The target is a DUF4911 domain-containing protein from a Clostridiales bacterium: MRSLEVLRRRTQLGDTDCTLVYFITVDDIADAATELRFESYGVGITICERDETAVVRCVTQSSLSVFELVRKLHDHTVTPVTVADVVYDWLACCEAAS

The starting antibody Fv, numbered sequentially along each chain: VH: QVQLVQSGAEVKKPGSSVKVSCKASGGTISRMPISWVRQAPGQGLEWMGWIKSSKGKTNYAQKFQGRVIITADESSNTAYMELNSLKSEDTAVYYCAKLGLLNVIYLNFNGQTDDDIWGQGTMVTVSS VL: DIVLTQTPLSLPVSLGDQASISCRSSQSLLNKDGNTWLHWYLQKPGQSPKLLIYKVSNRASGVPDRFSGSGSGTDFTLKISRVEAEDLGVYFCSQNLRGRIYTFGAGTKLELK

Modelled complex:
């Protein structure tokens, strides 16, 4: 699993001023049956001051979609404790459209 | 550590309704989707639906659409499942559960996990 | 709805035997994210279900290595290399390909001969 920082912002979490780092993860996937290899992209958020991180791995094979998702997470100030639920809703919405 | 504790067993007559409660402790109900799953005696598991109380959203299995109402009360940290127009076939153990996403990693988190969390179950018996 | 069909429904064994349980899905459980959303649960008598295997072949925390999962697409298998007494109970496959919408197989009862 590799990671790439995409965006960061400062915000107030409770009574503490914090830096949120929004990043993408990349996992190399190998299908044993076909021997095909591909990349799967996830998202993650770190609160620097708390060293608190949540990662949702292998969300999509589309690099374009994962960058759009990270921007939305950043713009709505999504936190590590809530990121999994937000991504889960995003997947449910996008599956219905595809 | 998050726990889900359910209300006690109930005996109901056909045509009536039942409302089962599911209280969360060690976590916040608004931060976790709560599913309801039932199991008739000697039978398999049936997923009934879920609620995301933070967004006021529910999703019901087609079989239960129109008969099940899943709600949550954030002030009491409790989810509820109400099943209407009960039949003898609704005799079952009813579980509440936070079903994990199974693709999430938490680092330096206190008490947050992506593991499944199941209530102890509530026996509902429907008999005439 | 995605239907999961388990075979056998009952599997009598002796302790130390190898056991094999099959699950077939009515449609592929491979998602566009590259994951296959097929899981295995064990329910012991009087207990809530507990996760054993997630995403085909990954053991949940604390699950012994005598449990293994395999398969792809629509056909999946759970194997127990040497059955122990604590392994007895009902095994369910489950899927959540469409997010938090779950279906379950009818179950396979692993019991002593």
């Amino acid at each position: 699993m590799r990671s790439l920082e995409v965006l960061r912002r400062r915000t107030q979490l409770g009574d503490t001023d914090c830096t949120l780092v929004y990043f993408i993860t990349v996992d190399d996937i190998a299908d044993a049956a076909t021997e095909l290899r591909f990349e799967s992209y996830g998202v993650g958020i770190t609160i620097c001051e708390r060293d608190e991180t949540a990662v949702v791995r292998c969300v999509t094979q589309s690099s374009l979609s994962v960058f759009e998702l990270v921007r939305k997470l950043h713009d709505h100030t999504v936190t590590p404790v809530t990121v999994a639920d937000v991504v889960y809703d995003w997947l449910a919405c996008c599956e219905a459209a595809s | 550590q998050v726990q889900l504790v359910q209300s006690g067993a109930e005996v109901k007559k056909p045509g009536s309704s039942v409302k089962v409660s599911c209280k969360a402790s060690g976590g916040t109900i608004s931060r976790m989707p709560i599913s309801w799953v039932r199991q008739a005696p000697g039978q398999g598991l049936e997923w009934m639906g879920w609620i995301k109380s933070s967004k006021g959203k529910t999703n019901y299995a087609q079989k239960f659409q129109g008969r099940v109402i899943i709600t949550a009360d954030e002030s009491s940290n409790t989810a509820y499942m109400e099943l209407n127009s009960l039949k003898s076939e609704d005799t079952a153990v009813y579980y509440c559960a936070k079903l994990g996403l199974l693709n999430v990693i938490y680092l330096n988190f206190n008490g947050q996990t992506d593991d499944d969390i199941w209530g102890q179950g509530t026996m509902v018996t429907v008999s005439s | 709805d995605i239907v999961l069909t388990q075979t056998p429904l009952s599997l009598p064994v002796s302790l130390g035997d190898q056991a094999s349980i099959s699950c077939r899905s009515s449609q592929s459980l491979l998602n566009k994210d590259g994951n296959t959303w097929l899981h295995w649960y064990l329910q012991k008598p009087g207990q809530s279900p507990k996760l054993l295997i997630y995403k085909v072949s990954n053991r949940a925390s604390g699950v012994p290595d005598r449990f293994s999962g395999s398969g792809s697409g629509t056909d999946f298998t759970l194997k127990i290399s040497r059955v122990e007494a604590e392994d007895l109970g009902v095994y369910f496959c489950s899927q959540n390909l469409r997010g938090r919408i779950y279906t379950f197989g009818a179950g396979t009862k692993l019991e002593l001969k």

None of these binders has been made or assayed; all structures and effects on binding are predictions.

## Trial 1: CDR-H2 and CDR-L1

The substitutions are heavy-chain Lys55Arg and light-chain Asp33Gln. Lys55 makes no steady contact, while Asp33 rests against target Val59. The pair scores above the starting design and becomes the parent. Arg55 forms salt bridges with target Asp85 and Asp89. Gln33 hydrogen-bonds to target Thr60, pairs backbones with Gln61 and lies against Trp90 and Leu91. Either longer side chain could account for the gain.

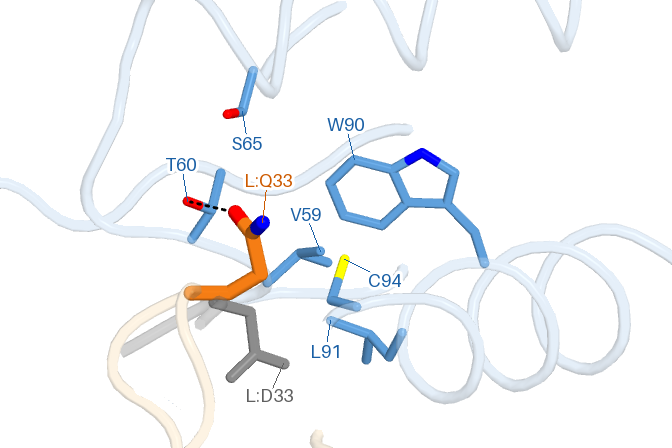
Light-chain Asp33Gln near target Val59, Thr60, Trp90 and Leu91, with the old side chain gray, the new one orange and target residues blue. The close-ups each come from a single predicted structure, whose polar contacts are dashed; a bond that most other predictions lack is treated as absent in the text.

## Trial 2: heavy-chain 108

Heavy-chain Asn108Ala replaces a residue that hydrogen-bonds to the side chain and backbone of target Asp51. The substitution is predicted to be strongly deleterious. No reliable pose emerges, so the contacts cannot tell us why; alanine may disturb the shape of CDR-H3.

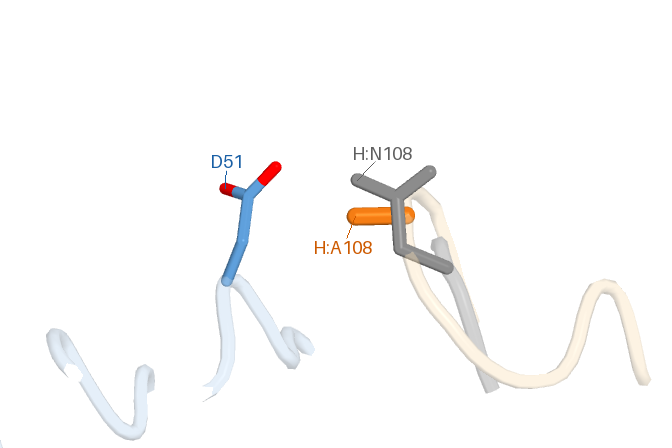
Heavy-chain Asn108Ala beside target Asp51.

## Trial 3: heavy-chain 103

Heavy-chain Asn103 lies against target Arg57 and pairs with its backbone. With Asn103Leu, the modelled interaction gets weaker. Leucine only grazes target Val56 and Arg57, and the backbone hydrogen bond disappears. A hydrophobic side chain probably makes a poor neighbour for this arginine.

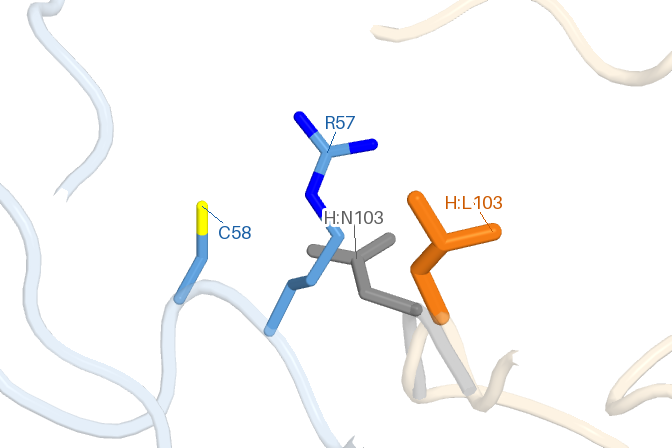
Heavy-chain Asn103Leu with target Arg57 and Cys58.

## Trial 4: heavy-chain 103

Heavy-chain Asn103Asp changes the same partner of target Arg57. It is expected to enhance affinity and is carried forward. Aspartate keeps the packing and backbone bond and adds a salt bridge to Arg57, the likely benefit of putting a negative charge on nearly the same shape.

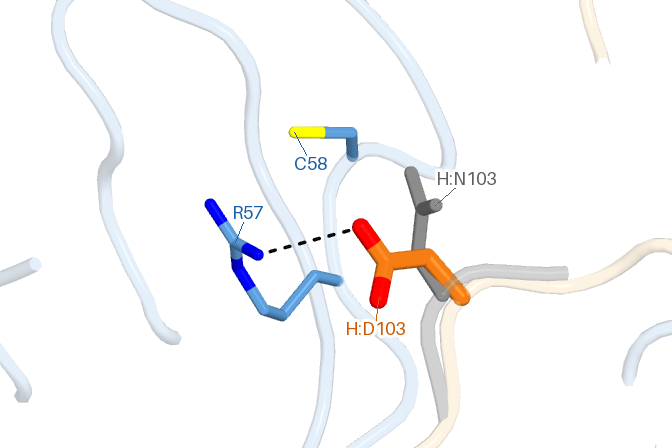
Heavy-chain Asn103Asp with target Arg57 and Cys58.

## Trial 5: light-chain 97

Light-chain Leu97Gln alters a CDR-L3 residue that just brushes target Glu95. The variant scores far below the parent. Glutamine has no lasting contact, and heavy-chain Lys52 and light-chain Arg100 lose their salt bridges to target Asp85, although heavy-chain Arg55 gains one. I suspect the leucine helps position the loops.

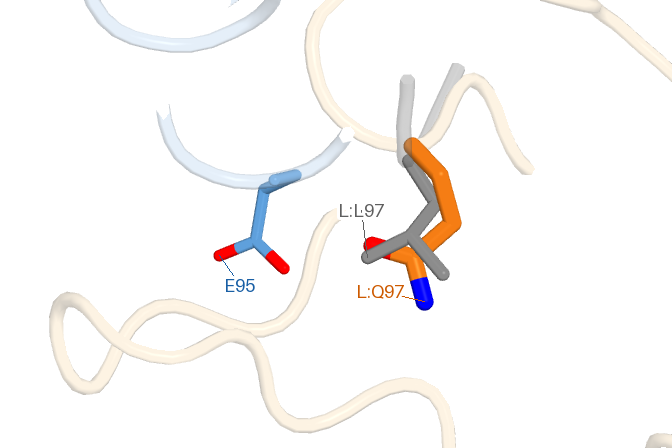
Light-chain Leu97Gln near target Glu95.

## Trial 6: light-chain 33

Light-chain Gln33Asp restores the starting residue, replacing the glutamine that engages target Thr60, Gln61, Trp90 and Leu91. The modelled interaction gets much weaker. Aspartate loses the hydrogen bonds and makes only glancing contacts, probably being too short and too charged for this partly hydrophobic patch. Gln33 thus matters in its own right.

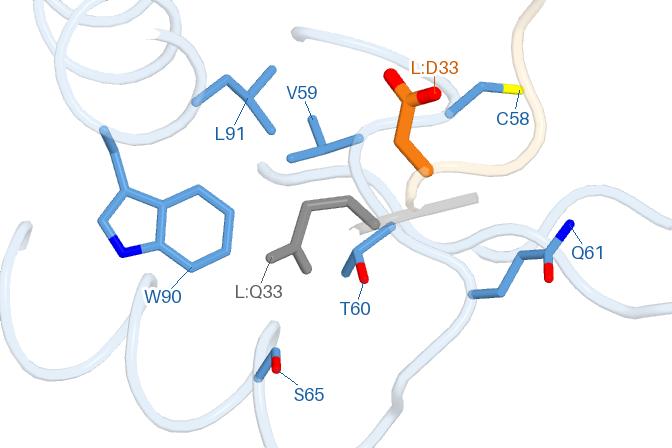
Light-chain Gln33Asp among target Thr60, Gln61, Trp90 and Leu91.

## Trial 7: CDR-H3 and CDR-L3

Heavy-chain Leu102Ile is combined with light-chain Leu97Gln. Leu102 nestles against target Val56, Ala84, Val87 and Tyr88, whereas Leu97 skims Glu95. The pair is far inferior by the score. Neither new residue holds a steady contact. Isoleucine's branching may fit poorly, but Leu97Gln alone already costs heavily, so we cannot assign Ile102 a share.

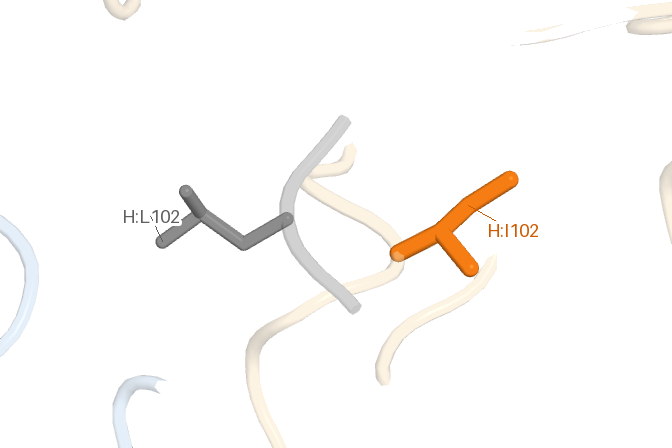
Heavy-chain Leu102Ile, with no target residue close enough to be drawn.

## Trial 8: CDR-H3 and CDR-L1

Heavy-chain Leu99Arg comes with light-chain Asn31Asp. Leu99 lightly touches target Tyr88, and Asn31 sits against Glu95. Together they are expected to reduce affinity sharply. Arg99 remains marginal, while Asp31 puts a negative charge beside target Glu95 and neighbouring CDR-L1 contacts fall away. Repulsion is plausible, though the arginine may contribute too.

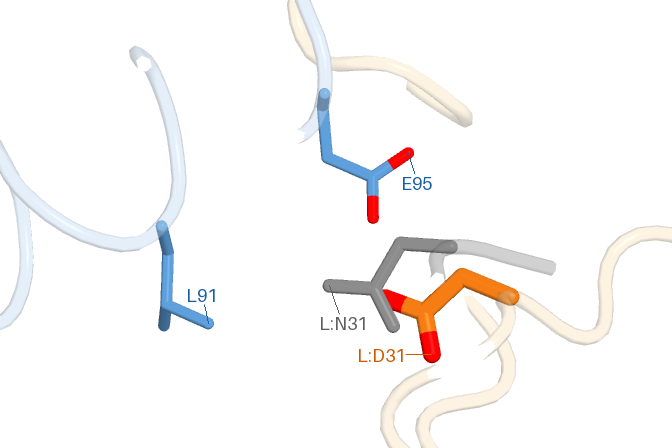
Light-chain Asn31Asp near target Leu91 and Glu95.

## Trial 9: CDR-H3 and CDR-L1

This trial pairs heavy-chain Tyr106Val with light-chain Asn35Asp. Tyr106 contacts target Ala54, and Asn35 hydrogen-bonds to the backbone of Cys58 and Val59. The result scores below the parent. Both replacements hardly reach the target. Valine offers less surface and aspartate lacks the amide's hydrogen-bond donor, so either could be responsible.

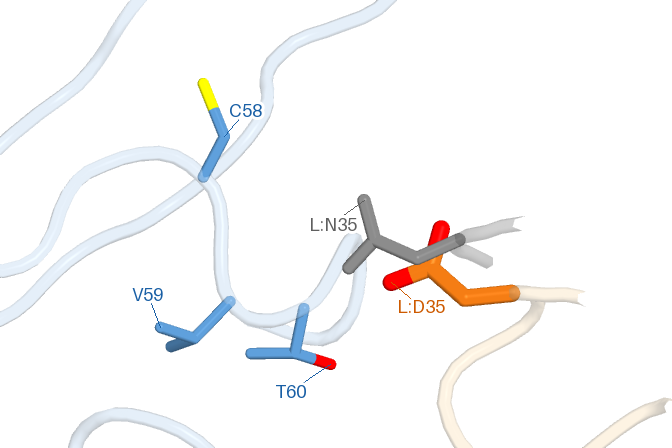
Light-chain Asn35Asp beside target Cys58, Val59 and Thr60.

## Trial 10: heavy-chain 101

Heavy-chain Leu101 hydrogen-bonds through its backbone to target Tyr88. Leu101Ile is predicted to be deleterious. The bond is lost, leaving only a faint contact, perhaps because branching next to the backbone shifts the loop.

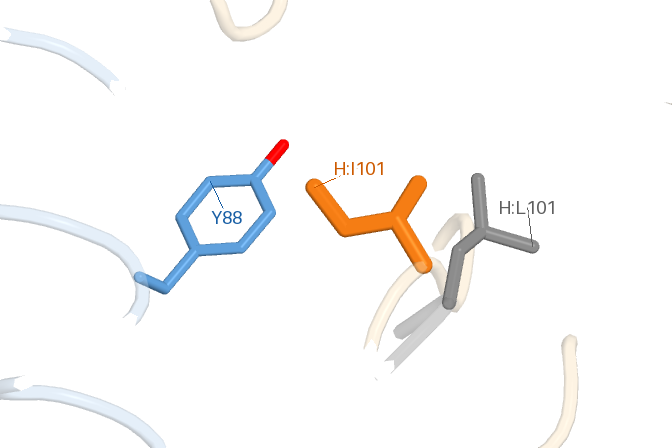
Heavy-chain Leu101Ile beside target Tyr88.

## Trial 11: heavy-chain 104

Heavy-chain Val104Ile enlarges a residue resting on target Val56. It is inferior to the parent by the score. Isoleucine keeps that contact and also reaches target Ala84, so the contacts do not explain the drop.

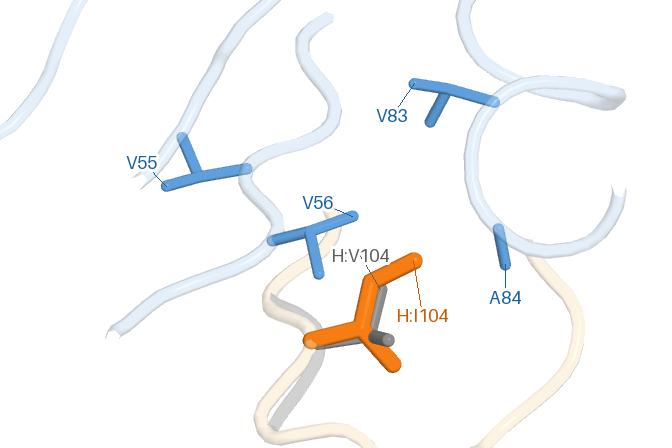
Heavy-chain Val104Ile among target Val55, Val56, Val83 and Ala84.

## Trial 12: light-chain 97

Light-chain Leu97His returns to the leucine at the fringe of target Glu95. A large reduction in affinity is expected. Histidine finds no steady partner, and light-chain Arg100 loses target Asp85 and Tyr88. As with glutamine, a more polar residue seems to unsettle the surrounding loops.

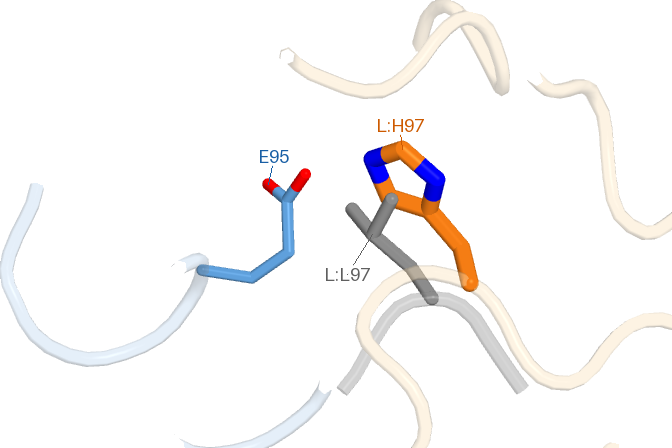
Light-chain Leu97His near target Glu95.

## Trial 13: CDR-H3 and CDR-L3

Heavy-chain Phe109Gly accompanies light-chain Gly99Leu. Phe109 covers target Glu52, Thr53, Ala54 and Pro80, while Gly99 scarcely meets Ala92. The modelled interaction gets stronger, and this becomes the parent. Light-chain Leu99 packs against target Tyr88, Leu91 and Ala92, with a backbone bond to Tyr88. Gly109 contributes little directly, but heavy-chain Tyr106 takes over target Glu52 and Pro80. The new hydrophobic packing and this rearrangement may both help.

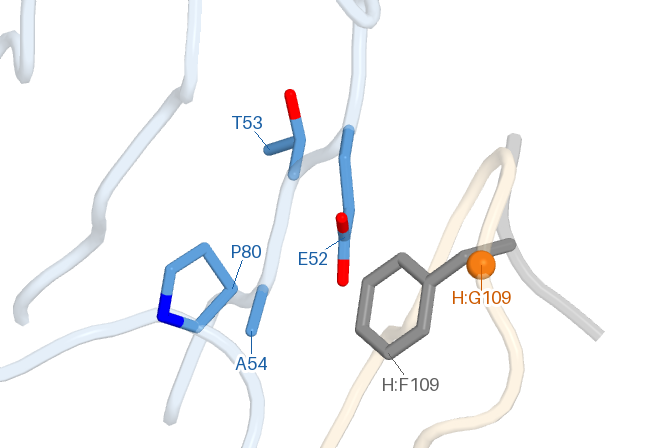
Heavy-chain Phe109Gly with target Glu52, Thr53, Ala54 and Pro80.

## Trial 14: light-chain 100

Light-chain Arg100, now simply resting on target Ala92, undergoes Arg100Tyr. The substitution is predicted to be neutral, and the parent stays. Tyrosine keeps that contact, adds target Tyr88 and hydrogen-bonds to Asp89, apparently for no net benefit.

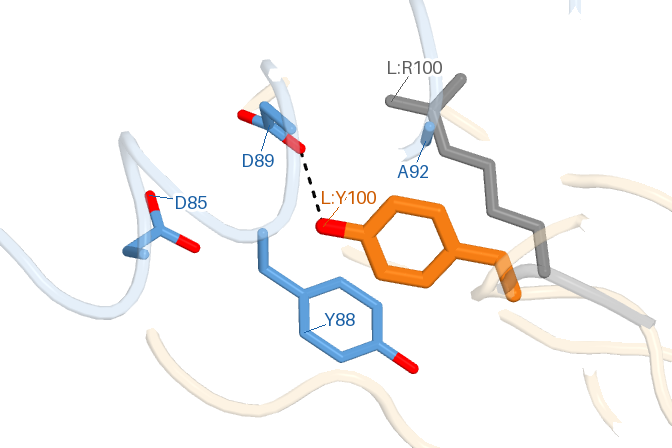
Light-chain Arg100Tyr near target Asp85, Tyr88, Asp89 and Ala92.

## Trial 15: heavy-chain 108

Heavy-chain Asn108Gly removes the side chain that hydrogen-bonds to target Asp51. The variant scores about level with the parent and is not kept. Glycine merely grazes target Asp51 and Glu52, so those bonds look dispensable here. Asparagine and glycine both adopt backbone angles that alanine disfavors, which could explain trial 2, although the parent has changed since.

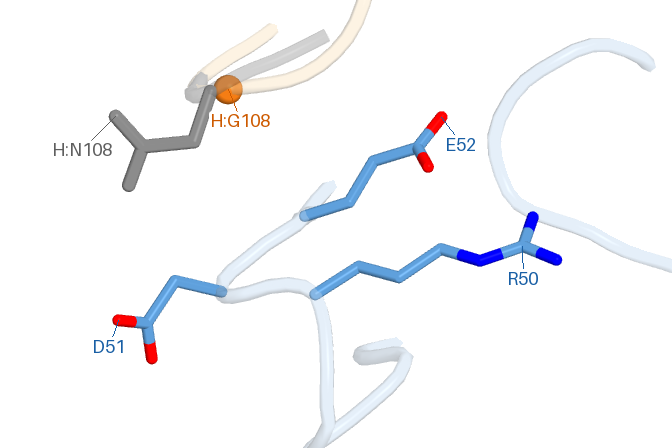
Heavy-chain Asn108Gly near target Arg50, Asp51 and Glu52.

## Trial 16: light-chain 100

Light-chain Arg100Thr shortens the side chain lying on target Ala92. It is predicted to be beneficial and is carried forward. Threonine itself hardly contacts Ala92, but heavy-chain Arg55, Leu101 and Leu102 gain contacts with target Asp85, Tyr88 and Val87, respectively, while some light-chain contacts lapse. A smaller residue may let the heavy chain settle against the helix.

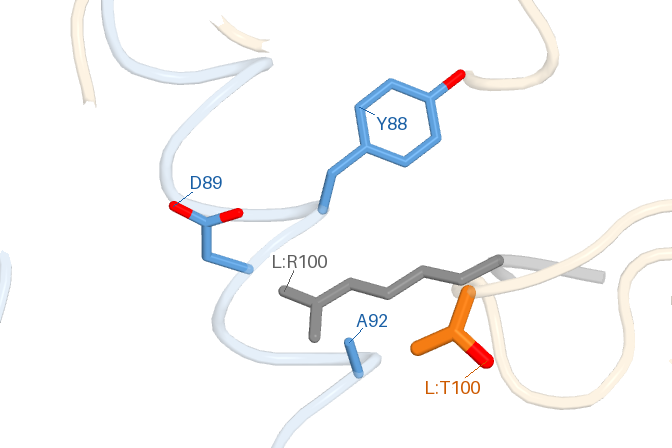
Light-chain Arg100Thr near target Tyr88, Asp89 and Ala92.

## Trial 17: heavy-chain 106 and 107

Heavy-chain Tyr106Gly/Leu107Pro changes adjacent residues. Tyr106 spans target Glu52, Ala54, Pro80 and Val81, and Leu107 pairs backbones with Thr53. This variant scores far below the parent. Pro107 keeps a backbone bond to target Thr53 and touches Glu52, but Gly106 makes almost no contact, and heavy-chain Leu101 and Leu102 lose their bonds to target Tyr88. Losing the ring probably matters, though proline may also distort the loop.

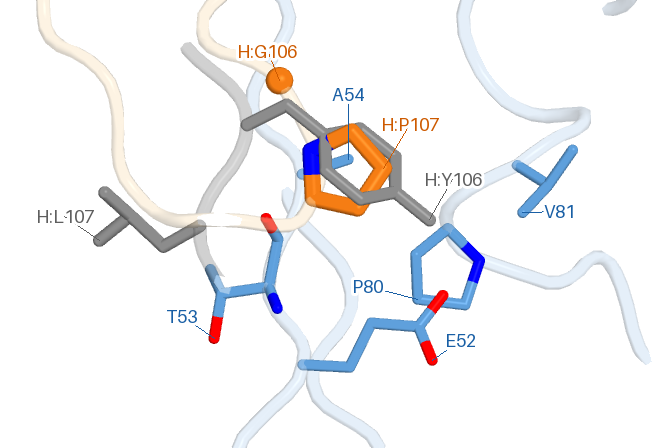
Heavy-chain Tyr106Gly/Leu107Pro with target Glu52, Thr53, Ala54, Pro80 and Val81.

## What the target wants

The best design comes from trial 16 and scores far above the start, with a confidently predicted interface. It carries heavy-chain Lys55Arg/Asn103Asp/Phe109Gly and light-chain Asp33Gln/Gly99Leu/Arg100Thr.

Its sequence: VH: QVQLVQSGAEVKKPGSSVKVSCKASGGTISRMPISWVRQAPGQGLEWMGWIKSSRGKTNYAQKFQGRVIITADESSNTAYMELNSLKSEDTAVYYCAKLGLLDVIYLNGNGQTDDDIWGQGTMVTVSS VL: DIVLTQTPLSLPVSLGDQASISCRSSQSLLNKQGNTWLHWYLQKPGQSPKLLIYKVSNRASGVPDRFSGSGSGTDFTLKISRVEAEDLGVYFCSQNLRLTIYTFGAGTKLELK

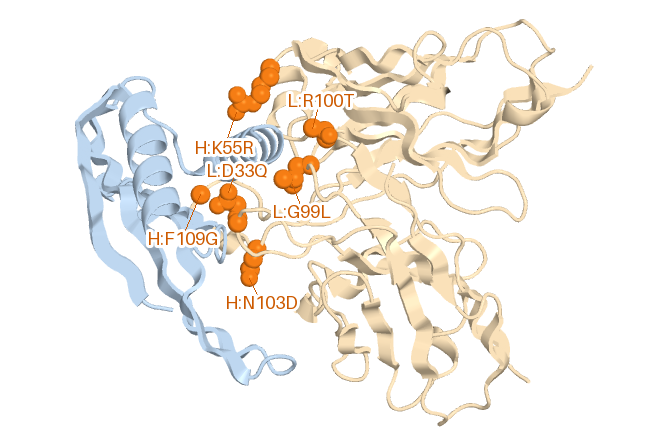
The final complex, with the target pale blue, the binder pale orange and side chains that differ from the start as orange spheres.

The predictions favor a CDR-H3 that pairs backbones with the target's Thr53–Arg57 stretch through heavy-chain 103, 105 and 107. On the heavy chain, they favor aspartate at 103 facing target Arg57, leucines at 101 and 102 by target Tyr88, valine at 104, tyrosine at 106, and asparagine or glycine at 108. Positive charges at heavy-chain 52 and 55 complement the target's Asp85/Asp89 patch.

On the light chain, they favor glutamine at 33 between target Thr60 and Trp90, neutral amides at 31 and 35, leucine at 99 against the target helix, and a small residue such as threonine at 100.

They disfavor polar replacements for light-chain Leu97, isoleucine at heavy-chain 101 or 104, leucine at 103 and alanine at 108. Aspartate in CDR-L1 is also best avoided, clearly at 33 and more tentatively at 31 and 35, where it was tried only in pairs.